The starting design is a nanobody (VHH) of 120 residues, modelled against a bacterial CdiI immunity protein domain-containing protein.

Starting design: QVQLQESGGGLVQPGGSLRLSCAASGSTSNIVMMGWYRQDPGKGRELVALIFDNGKAIYAGSVKGRFTISRDNAKNTVYLEMSSLKPEDTAVYYCNAFKPPSEDYMEEFWGQGTQVTVSS

Target: MTPVEIEDLRQFFGAYFHQDWCLDANEPDQIVQQYLSEGRSLKELTRLALLIEKYAELMDDDSALERALFSDLWCYYMPSADGLAAHAWLRHVASLLKATK

A model of the two together, with the target as the first chain:
């Protein structure tokens, strides 16, 4: 992925799933809903969802992908602590971003 | 560079307890996260517990309530107190750490592993 694509993912994951994200929400889905509530365009949401899907395909191993979310994207949420595979969580987030009605 | 050295592994009976230690040496002043993963032969590494530099701890569901992670910043050491050990806790336990990079990505470090065996 390009540096611009990584920066766009960081603007989402690093900013919203920051070190203290649990002060803003009880569950990760509430963070995604907060992002959605901030007046995002359909084009913006579609692009982010596609970047998330592209990023998830870079690695086959869920544990490696979870560590990469932290190391590359500065995401402090660890899906495995909730019993979720990182690929499944990322597909879920992408589906939420695409479900604009 | 960061070097991670695990200790405290061994053989224990079911229901027993162990304390793992991981000492970090080298350029350790800005380690933002340390923790433990475990691995069975032929499988990927599984999260056990993590602790961030602000003291927040995260646990895998399978160990929650039985394991406690703690960090001594003065010694650059992380501990894993394991209690109520089960045969399924048998694995090689790896210490893991991250530093902020001088560039875009955090640097990841691993220890060499310590064997924990839970068996009668």
């Amino acid at each position: 992925m390009t540096p611009v694509e990584i920066e766009d993912l960081r603007q989402f994951f690093g900013a919203y799933f920051h070190q203290d994200w649990c002060l803003d929400a009880n569950e990760p889905d509430q963070i995604v809903q907060q992002y959605l509530s901030e007046g995002r365009s359909l084009k913006e949401l579609t692009r982010l969802a596609l970047l998330i899907e592209k990023y998830a395909e870079l690695m086959d191993d869920d544990s490696a992908l979870e560590r990469a979310l932290f190391s590359d994207l500065w995401c402090y949420y660890m899906p495995s602590a909730d019993g979720l595979a990182a690929h499944a969580w990322l597909r879920h987030v992408a589906s939420l971003l695409k479900a604009t009605k | 560079q960061v070097q991670l050295q695990e200790s405290g592994g061994g053989l224990v009976q079911p229901g027993g307890s162990l304390r793992l230690s991981c000492a970090a040496s080298g350029s350790t002043s800005n380690i933002v996260m340390m923790g433990w993963y475990r691995q069975d032969p032929g499988k990927g590494r599984e999260l056990v517990a993590l602790i961030f530099d602000n003291g927040k701890a995260i646990y895998a569901g399978s160990v929650k309530g039985r394991f406690t992670i703690s960090r001594d910043n003065a010694k650059n050491t992380v501990y894993l107190e394991m209690s109520s050990l089960k045969p399924e806790d048998t694995a090689v336990y790896y210490c893991n750490a991250f530093k902020p990079p001088s560039e875009d990505y955090m640097e990841e470090f691993w220890g060499q592993g310590t064997q924990v065996t839970v068996s009668s």

All structures here are computed, and every effect on binding is judged from those predictions rather than measured. Residues are numbered sequentially along each chain, not by an antibody scheme.

The nanobody sits against the target helix bearing S63, R67, F70 and S71 and against nearby loops. Target F70 is surrounded by binder V32 and M33 (CDR1), F52 (CDR2), and F98 and M106 (CDR3). Target R67 lies against framework residues Y37 and W110 and forms a salt bridge with binder E108, while binder L50 and I58 cover target M78. At the edges, binder R45 makes a backbone hydrogen bond to target S63, binder D53 hydrogen-bonds to target Q19, and binder D104 pairs with target R10.

Each variant is compared with its parent, the best design up to that point. All substitutions are in the binder.

F52->L/Y59->S/F98->L: predicted binding deteriorates relative to the parent. In the parent, F52 rests against target F70 and Y76, F98 against target F70 and S71, and Y59 in CDR2 only grazes target A81. The variant cannot be placed reliably on the target, so its contacts are unknown. Removing both aromatic rings beside F70 is a plausible cause, but the three substitutions are not separated here.

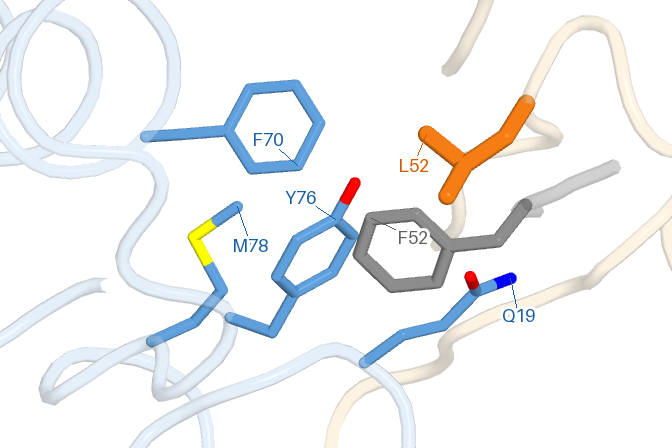
F52->L near target Q19, F70, Y76 and M78, with the old side chain in gray, the new one in orange and target residues in blue. Here and below, any dashes link polar atoms that lie close in one sampled model; the discussion ignores those that don't recur across predictions.

The binder bearing Y105->D is predicted to hold the target about as well as the parent. This CDR3 tyrosine only brushes target R10 and S71, and the aspartate finds no stable partner. Binder D104 loses its salt bridge and backbone hydrogen bond to R10, while binder N54 gains a hydrogen bond to target Q19 and F98 reaches target R67. These changes may offset one another, and the parent is kept.

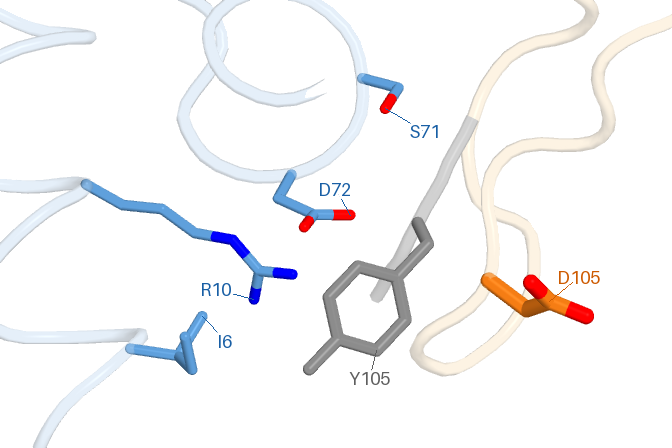
Y105->D with target I6, R10, S71 and D72.

Taken on its own, D53->N appears neutral for predicted binding. The asparagine keeps the hydrogen bond that this CDR2 aspartate makes to target Q19. The two side chains are nearly identical in size and shape, which suggests that the contact does not need a negative charge. The substitution is not carried forward.

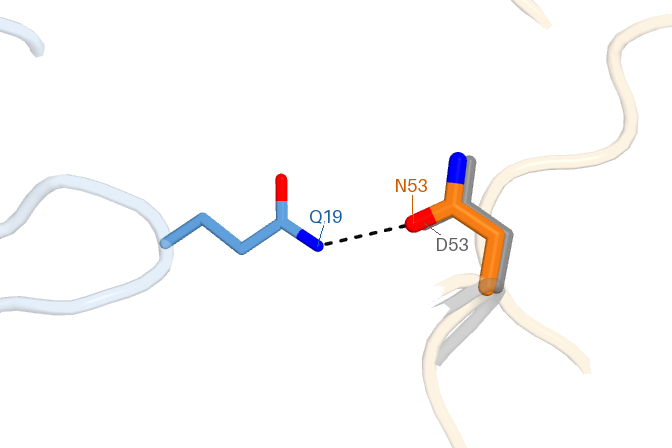
D53->N beside target Q19.

F98->I weakens the modelled interaction. The parent's phenylalanine lies against target F70 and S71, whereas the isoleucine variant has no dependable placement. Isoleucine is hydrophobic too, but it is shorter and branches next to the backbone, so it probably cannot reproduce the broad contact of a flat ring.

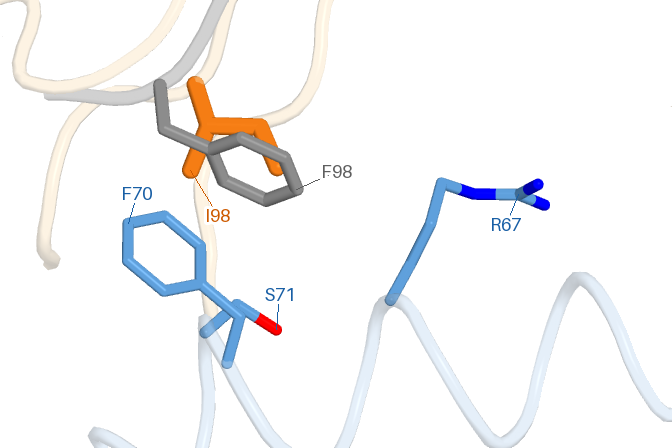
F98->I with target R67, F70 and S71.

Against the parent, F98->L is predicted to give a poorer binder. Again the position of the nanobody becomes uncertain. Leucine branches farther from the backbone than isoleucine, so the shortcoming they share is more likely the missing ring beside target F70 and S71. This substitution alone could also account for the result of the first variant.

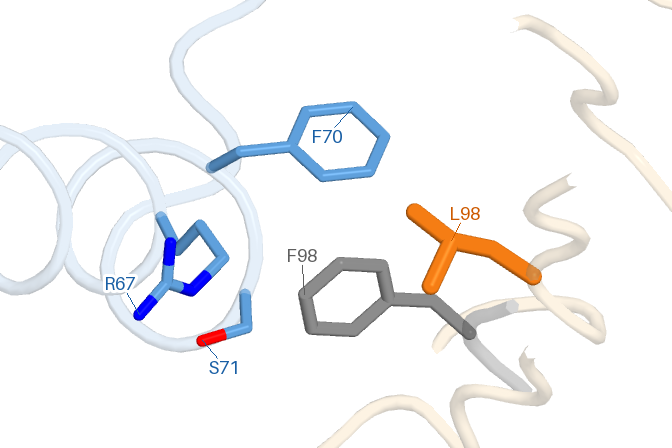
F98->L with target R67, F70 and S71.

Once D53->H is introduced, the nanobody is expected to bind more weakly. The parent hydrogen-bonds to target Q19 from this position, but the variant yields no trustworthy complex. Histidine can form hydrogen bonds, yet its ring is bulkier and places the polar atoms differently. Since asparagine is tolerated, size and geometry are a likelier explanation than the lost charge.

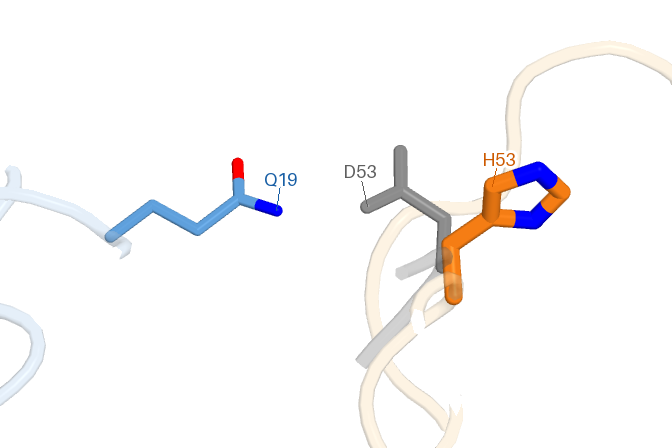
D53->H beside target Q19.

N96->E: computed binding falls below that of the parent. N96, at the base of CDR3, makes only glancing contact with target R67. A glutamate might seem a natural partner for that arginine, but no well-defined complex results, and the contacts do not explain why. One possibility is that a longer, charged side chain fits poorly where binder E108 already pairs with R67.

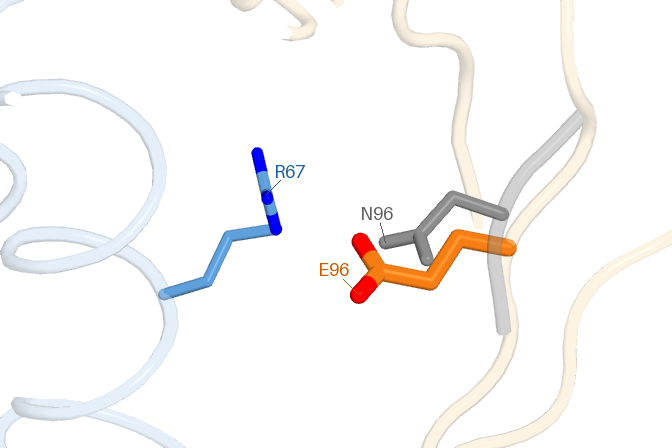
N96->E near target R67.

The binder bearing M106->V is predicted to engage the target less well than the parent. The methionine stretches across target F70, S71 and W74, and its backbone hydrogen-bonds to that of S71. With valine, the binding arrangement is unresolved. A short, branched side chain presumably cannot span the surface that a long, flexible one covers.

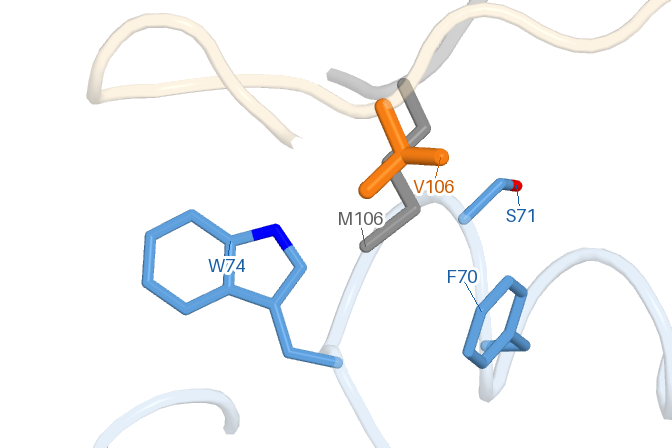
M106->V with target F70, S71 and W74.

Taken together, D53->T/N96->D/F98->V appear to disfavor binding in the model. They alter the residues facing target Q19, R67 and the F70–S71 pair, respectively, and the variant has no reliable placement. Their effects cannot be separated, although valine at 98 and an acid at 96 both resemble substitutions that are unfavorable alone.

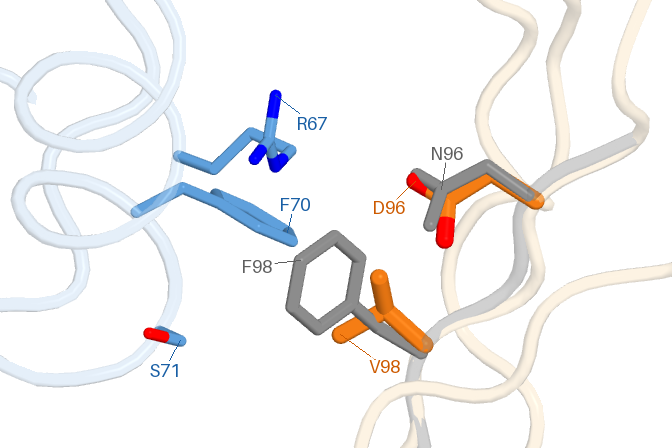
F98->V and N96->D with target R67, F70 and S71, the variant laid onto the parent's pose.

D53->E/Y59->K/F98->P weakens the predicted interaction. Glutamate lengthens the side chain that bonds to target Q19, lysine puts a charge near target A81, and proline removes the ring beside target F70 while constraining the CDR3 backbone. The model leaves the new contacts undetermined, and no one substitution can be singled out.

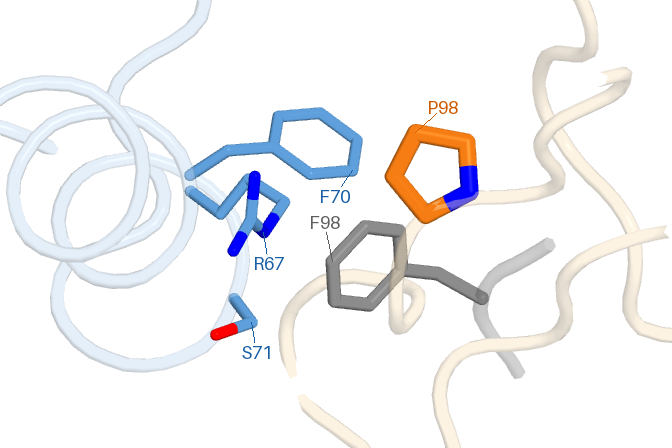
F98->P with target R67, F70 and S71.

Relative to the parent, E108->A is predicted to make a poorer binder. Alanine has neither the charge nor the reach for the salt bridge that this CDR3 glutamate forms with target R67, and the nanobody no longer docks convincingly. The ion pair probably helps hold the arginine against binder Y37 and W110.

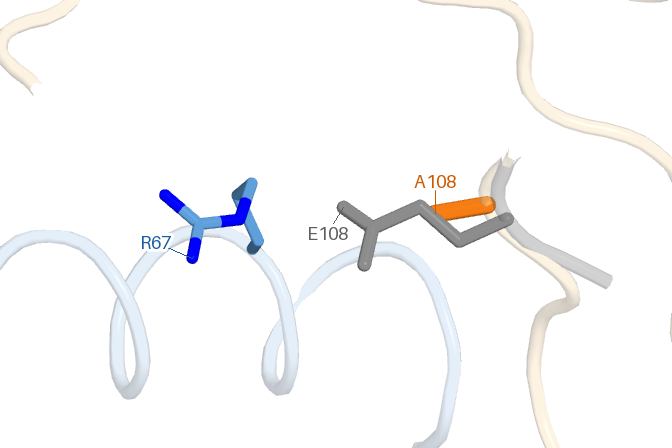
E108->A beside target R67, the variant laid onto the parent's pose.

With F52->V/I58->R/Y59->M in place, expected binding becomes weaker. Valine shrinks the CDR2 side chain that meets target F70 and Y76, arginine brings a charge to the nonpolar contact with target M78, and methionine replaces the tyrosine near target A81. No credible complex is obtained. Poorer coverage of this hydrophobic patch is a reasonable inference, though the cost of each substitution is unknown.

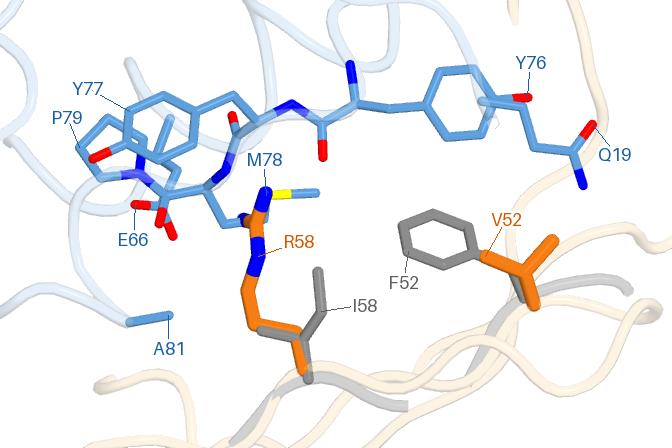
I58->R and F52->V near target Q19, Y76, M78 and A81, the variant laid onto the parent's pose.

P100->R: predicted binding improves greatly over the parent. The CDR3 proline has no consistent contact, whereas the arginine lies against target W74. Its long chain and flat, positively charged tip suit a tryptophan ring, and removing proline may also let the loop resettle. Binder F52 now reaches target M78, and F98 reaches target R67. The gain comes despite the loss of D104's bonds to target R10 and of the backbone hydrogen bond between M106 and target S71. This variant becomes the parent.

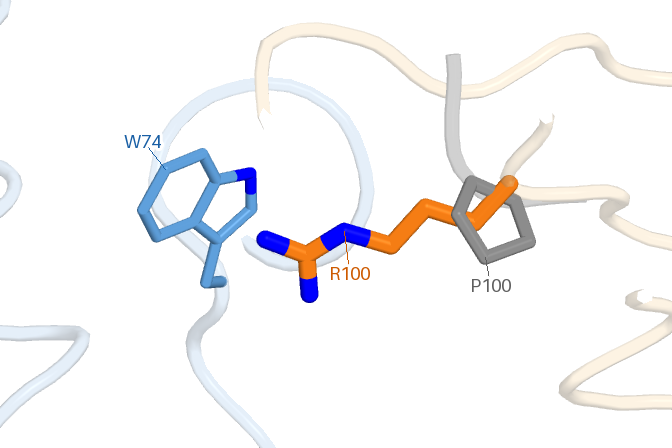
P100->R beside target W74.

The binder bearing P101->I is predicted to hold the target better than its parent. Neither residue makes a lasting contact with the target, but binder D104 regains its salt bridge to target R10. The effect is therefore probably indirect, with CDR3 settling more favorably once the neighboring proline is also gone. The substitution is carried forward with R100.

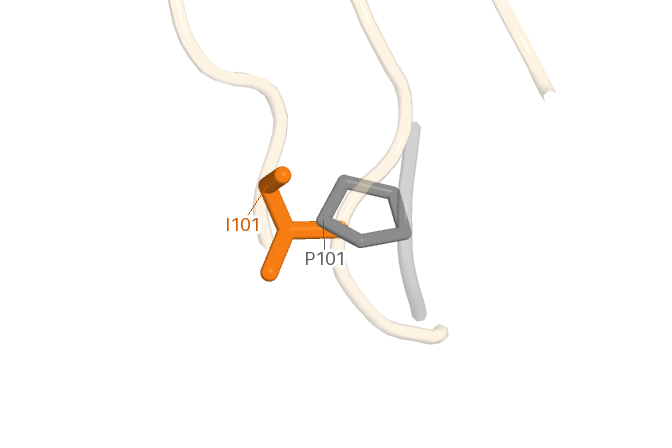
P101->I, with no target residue close enough to be drawn.

By itself, K56->R appears to make little difference to computed binding. The CDR2 lysine skims target Q19, W21 and C22. The arginine extends to target Y76 as well, but all these contacts remain marginal. The parent is retained.

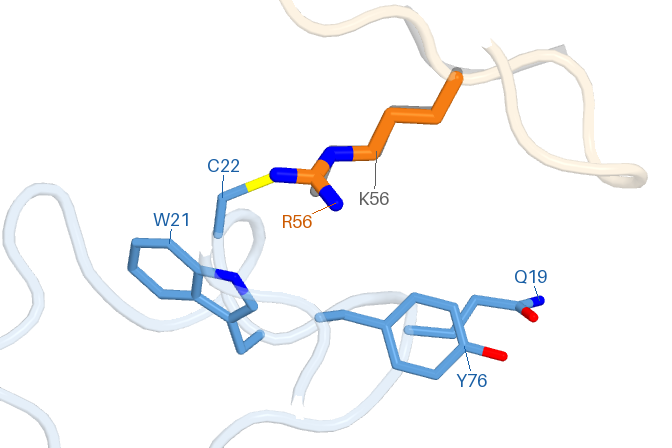
K56->R with target Q19, W21, C22 and Y76.

K56->R/A57->P/I58->V strengthens the modelled interaction. R56 now hydrogen-bonds to the backbone of target Q19 and Y76, a role suited to arginine's several donor groups. P57 stays clear of the target, as the alanine does, and V58 preserves the contact with target M78. Because K56->R alone is neutral, the proline, the smaller valine or both probably help position the arginine. All three substitutions pass into the new parent.

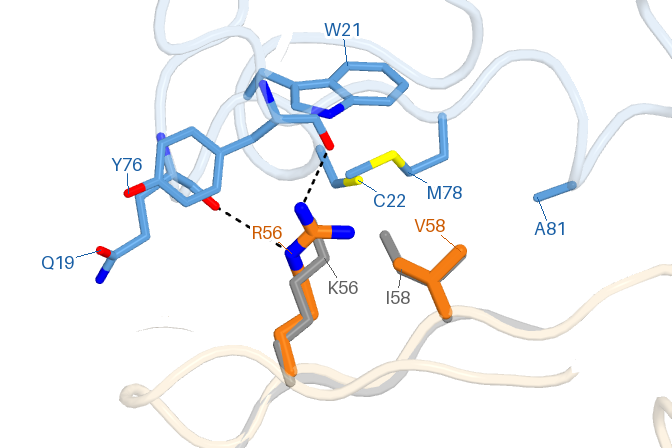
K56->R and I58->V with target Q19, W21, C22, Y76, M78 and A81.

Against this parent, F52->L is predicted to bind less well. The phenylalanine touches target F70, Y76 and M78, while leucine retains only Y76. Binder R56 also loses its hydrogen bond to the Y76 backbone. The ring thus seems both to bridge the hydrophobic patch and to support the neighboring polar contact, and F52 is kept.

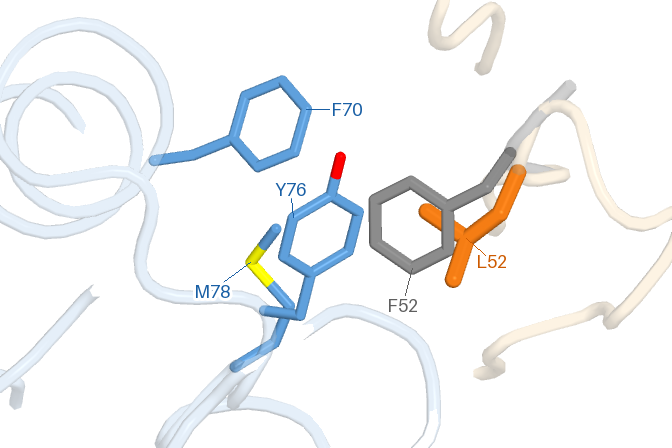
F52->L with target F70, Y76 and M78.

Once F52->Y/N54->S/F98->A is introduced, the nanobody is expected to bind far more weakly. Tyrosine adds a hydroxyl near target F70, Y76 and M78, serine shortens a residue at the fringe of target Q19 and D20, and alanine removes the ring lying against target R67, F70 and S71. The variant cannot be positioned with any certainty. Earlier results make F98->A the main suspect, but the other two substitutions are not tested alone.

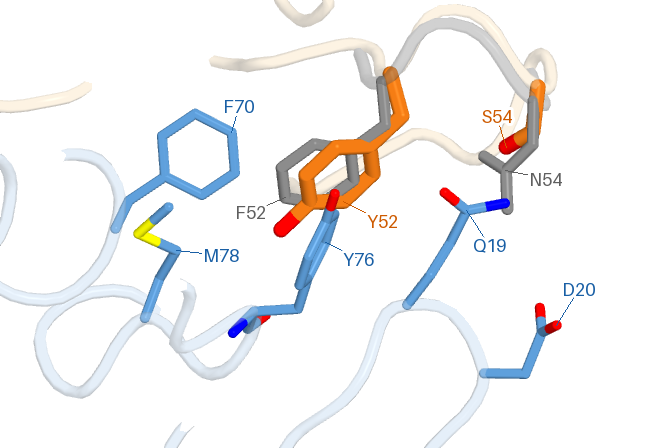
F52->Y and N54->S with target Q19, D20, F70, Y76 and M78, the variant laid onto the parent's pose.

T28->V/D104->L/Y105->E: predicted binding holds steady. Positions 28 (CDR1) and 105 make no persistent contact before or after. In this parent, D104 has both a salt bridge and a backbone hydrogen bond to target R10, and the leucine instead rests against target W74. The nonpolar contact may compensate for the lost polar ones. The parent is unchanged.

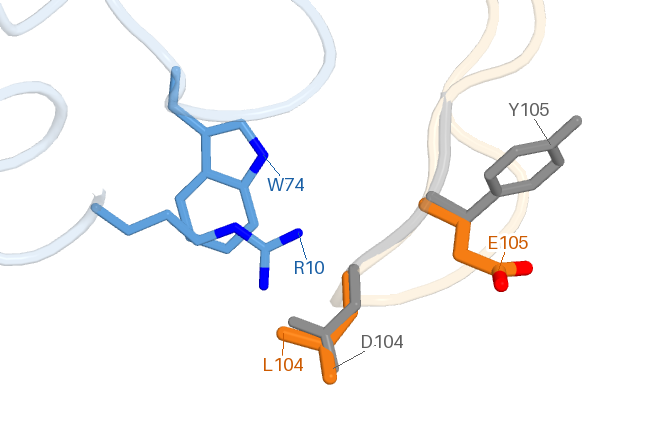
D104->L and Y105->E with target R10 and W74.

The best design overall carries K56->R/A57->P/I58->V/P100->R/P101->I. It is predicted to bind far better than the starting design, and its interface is modelled with confidence.

Final design: QVQLQESGGGLVQPGGSLRLSCAASGSTSNIVMMGWYRQDPGKGRELVALIFDNGRPVYAGSVKGRFTISRDNAKNTVYLEMSSLKPEDTAVYYCNAFKRISEDYMEEFWGQGTQVTVSS

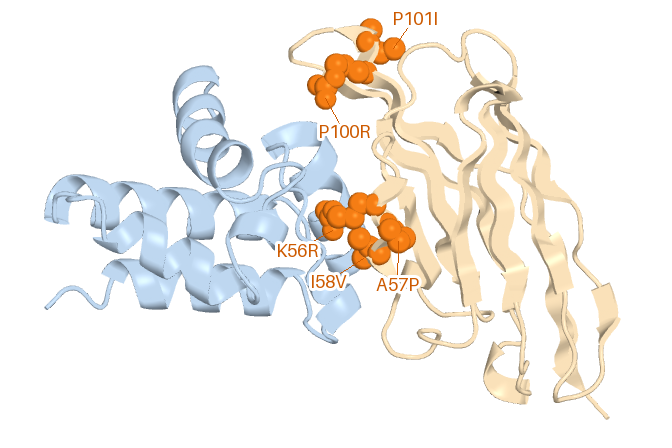
The final complex, with the target in pale blue, the binder in pale orange and the side chains that differ from the start as orange spheres.

The predictions favor a binder that encloses target F70 and covers Y76 and M78 with nonpolar side chains. Phenylalanines at binder positions 52 and 98 and a long methionine at 106 are central, accompanied by V32, M33, L50 and valine or isoleucine at 58. Target R67 is best met by the glutamate at 108, with Y37, F98 and W110 alongside. Arginine at 56, together with P57 and V58, supplies hydrogen bonds to the target backbone at Q19 and Y76.

In CDR3, the models prefer arginine at 100 and isoleucine at 101 to the prolines. The benefit may lie partly in loop shape, since the contact between R100 and target W74 is not among the main contacts of the final model. Positions 28, 104 and 105 appear more permissive, and the salt bridge to target R10 seems replaceable.

The predictions argue against smaller aliphatic side chains at 52, 98 or 106, against removing the acid at 108, and against adding one at 96. At 53, they tolerate a compact aspartate or asparagine but disfavor the bulkier histidine.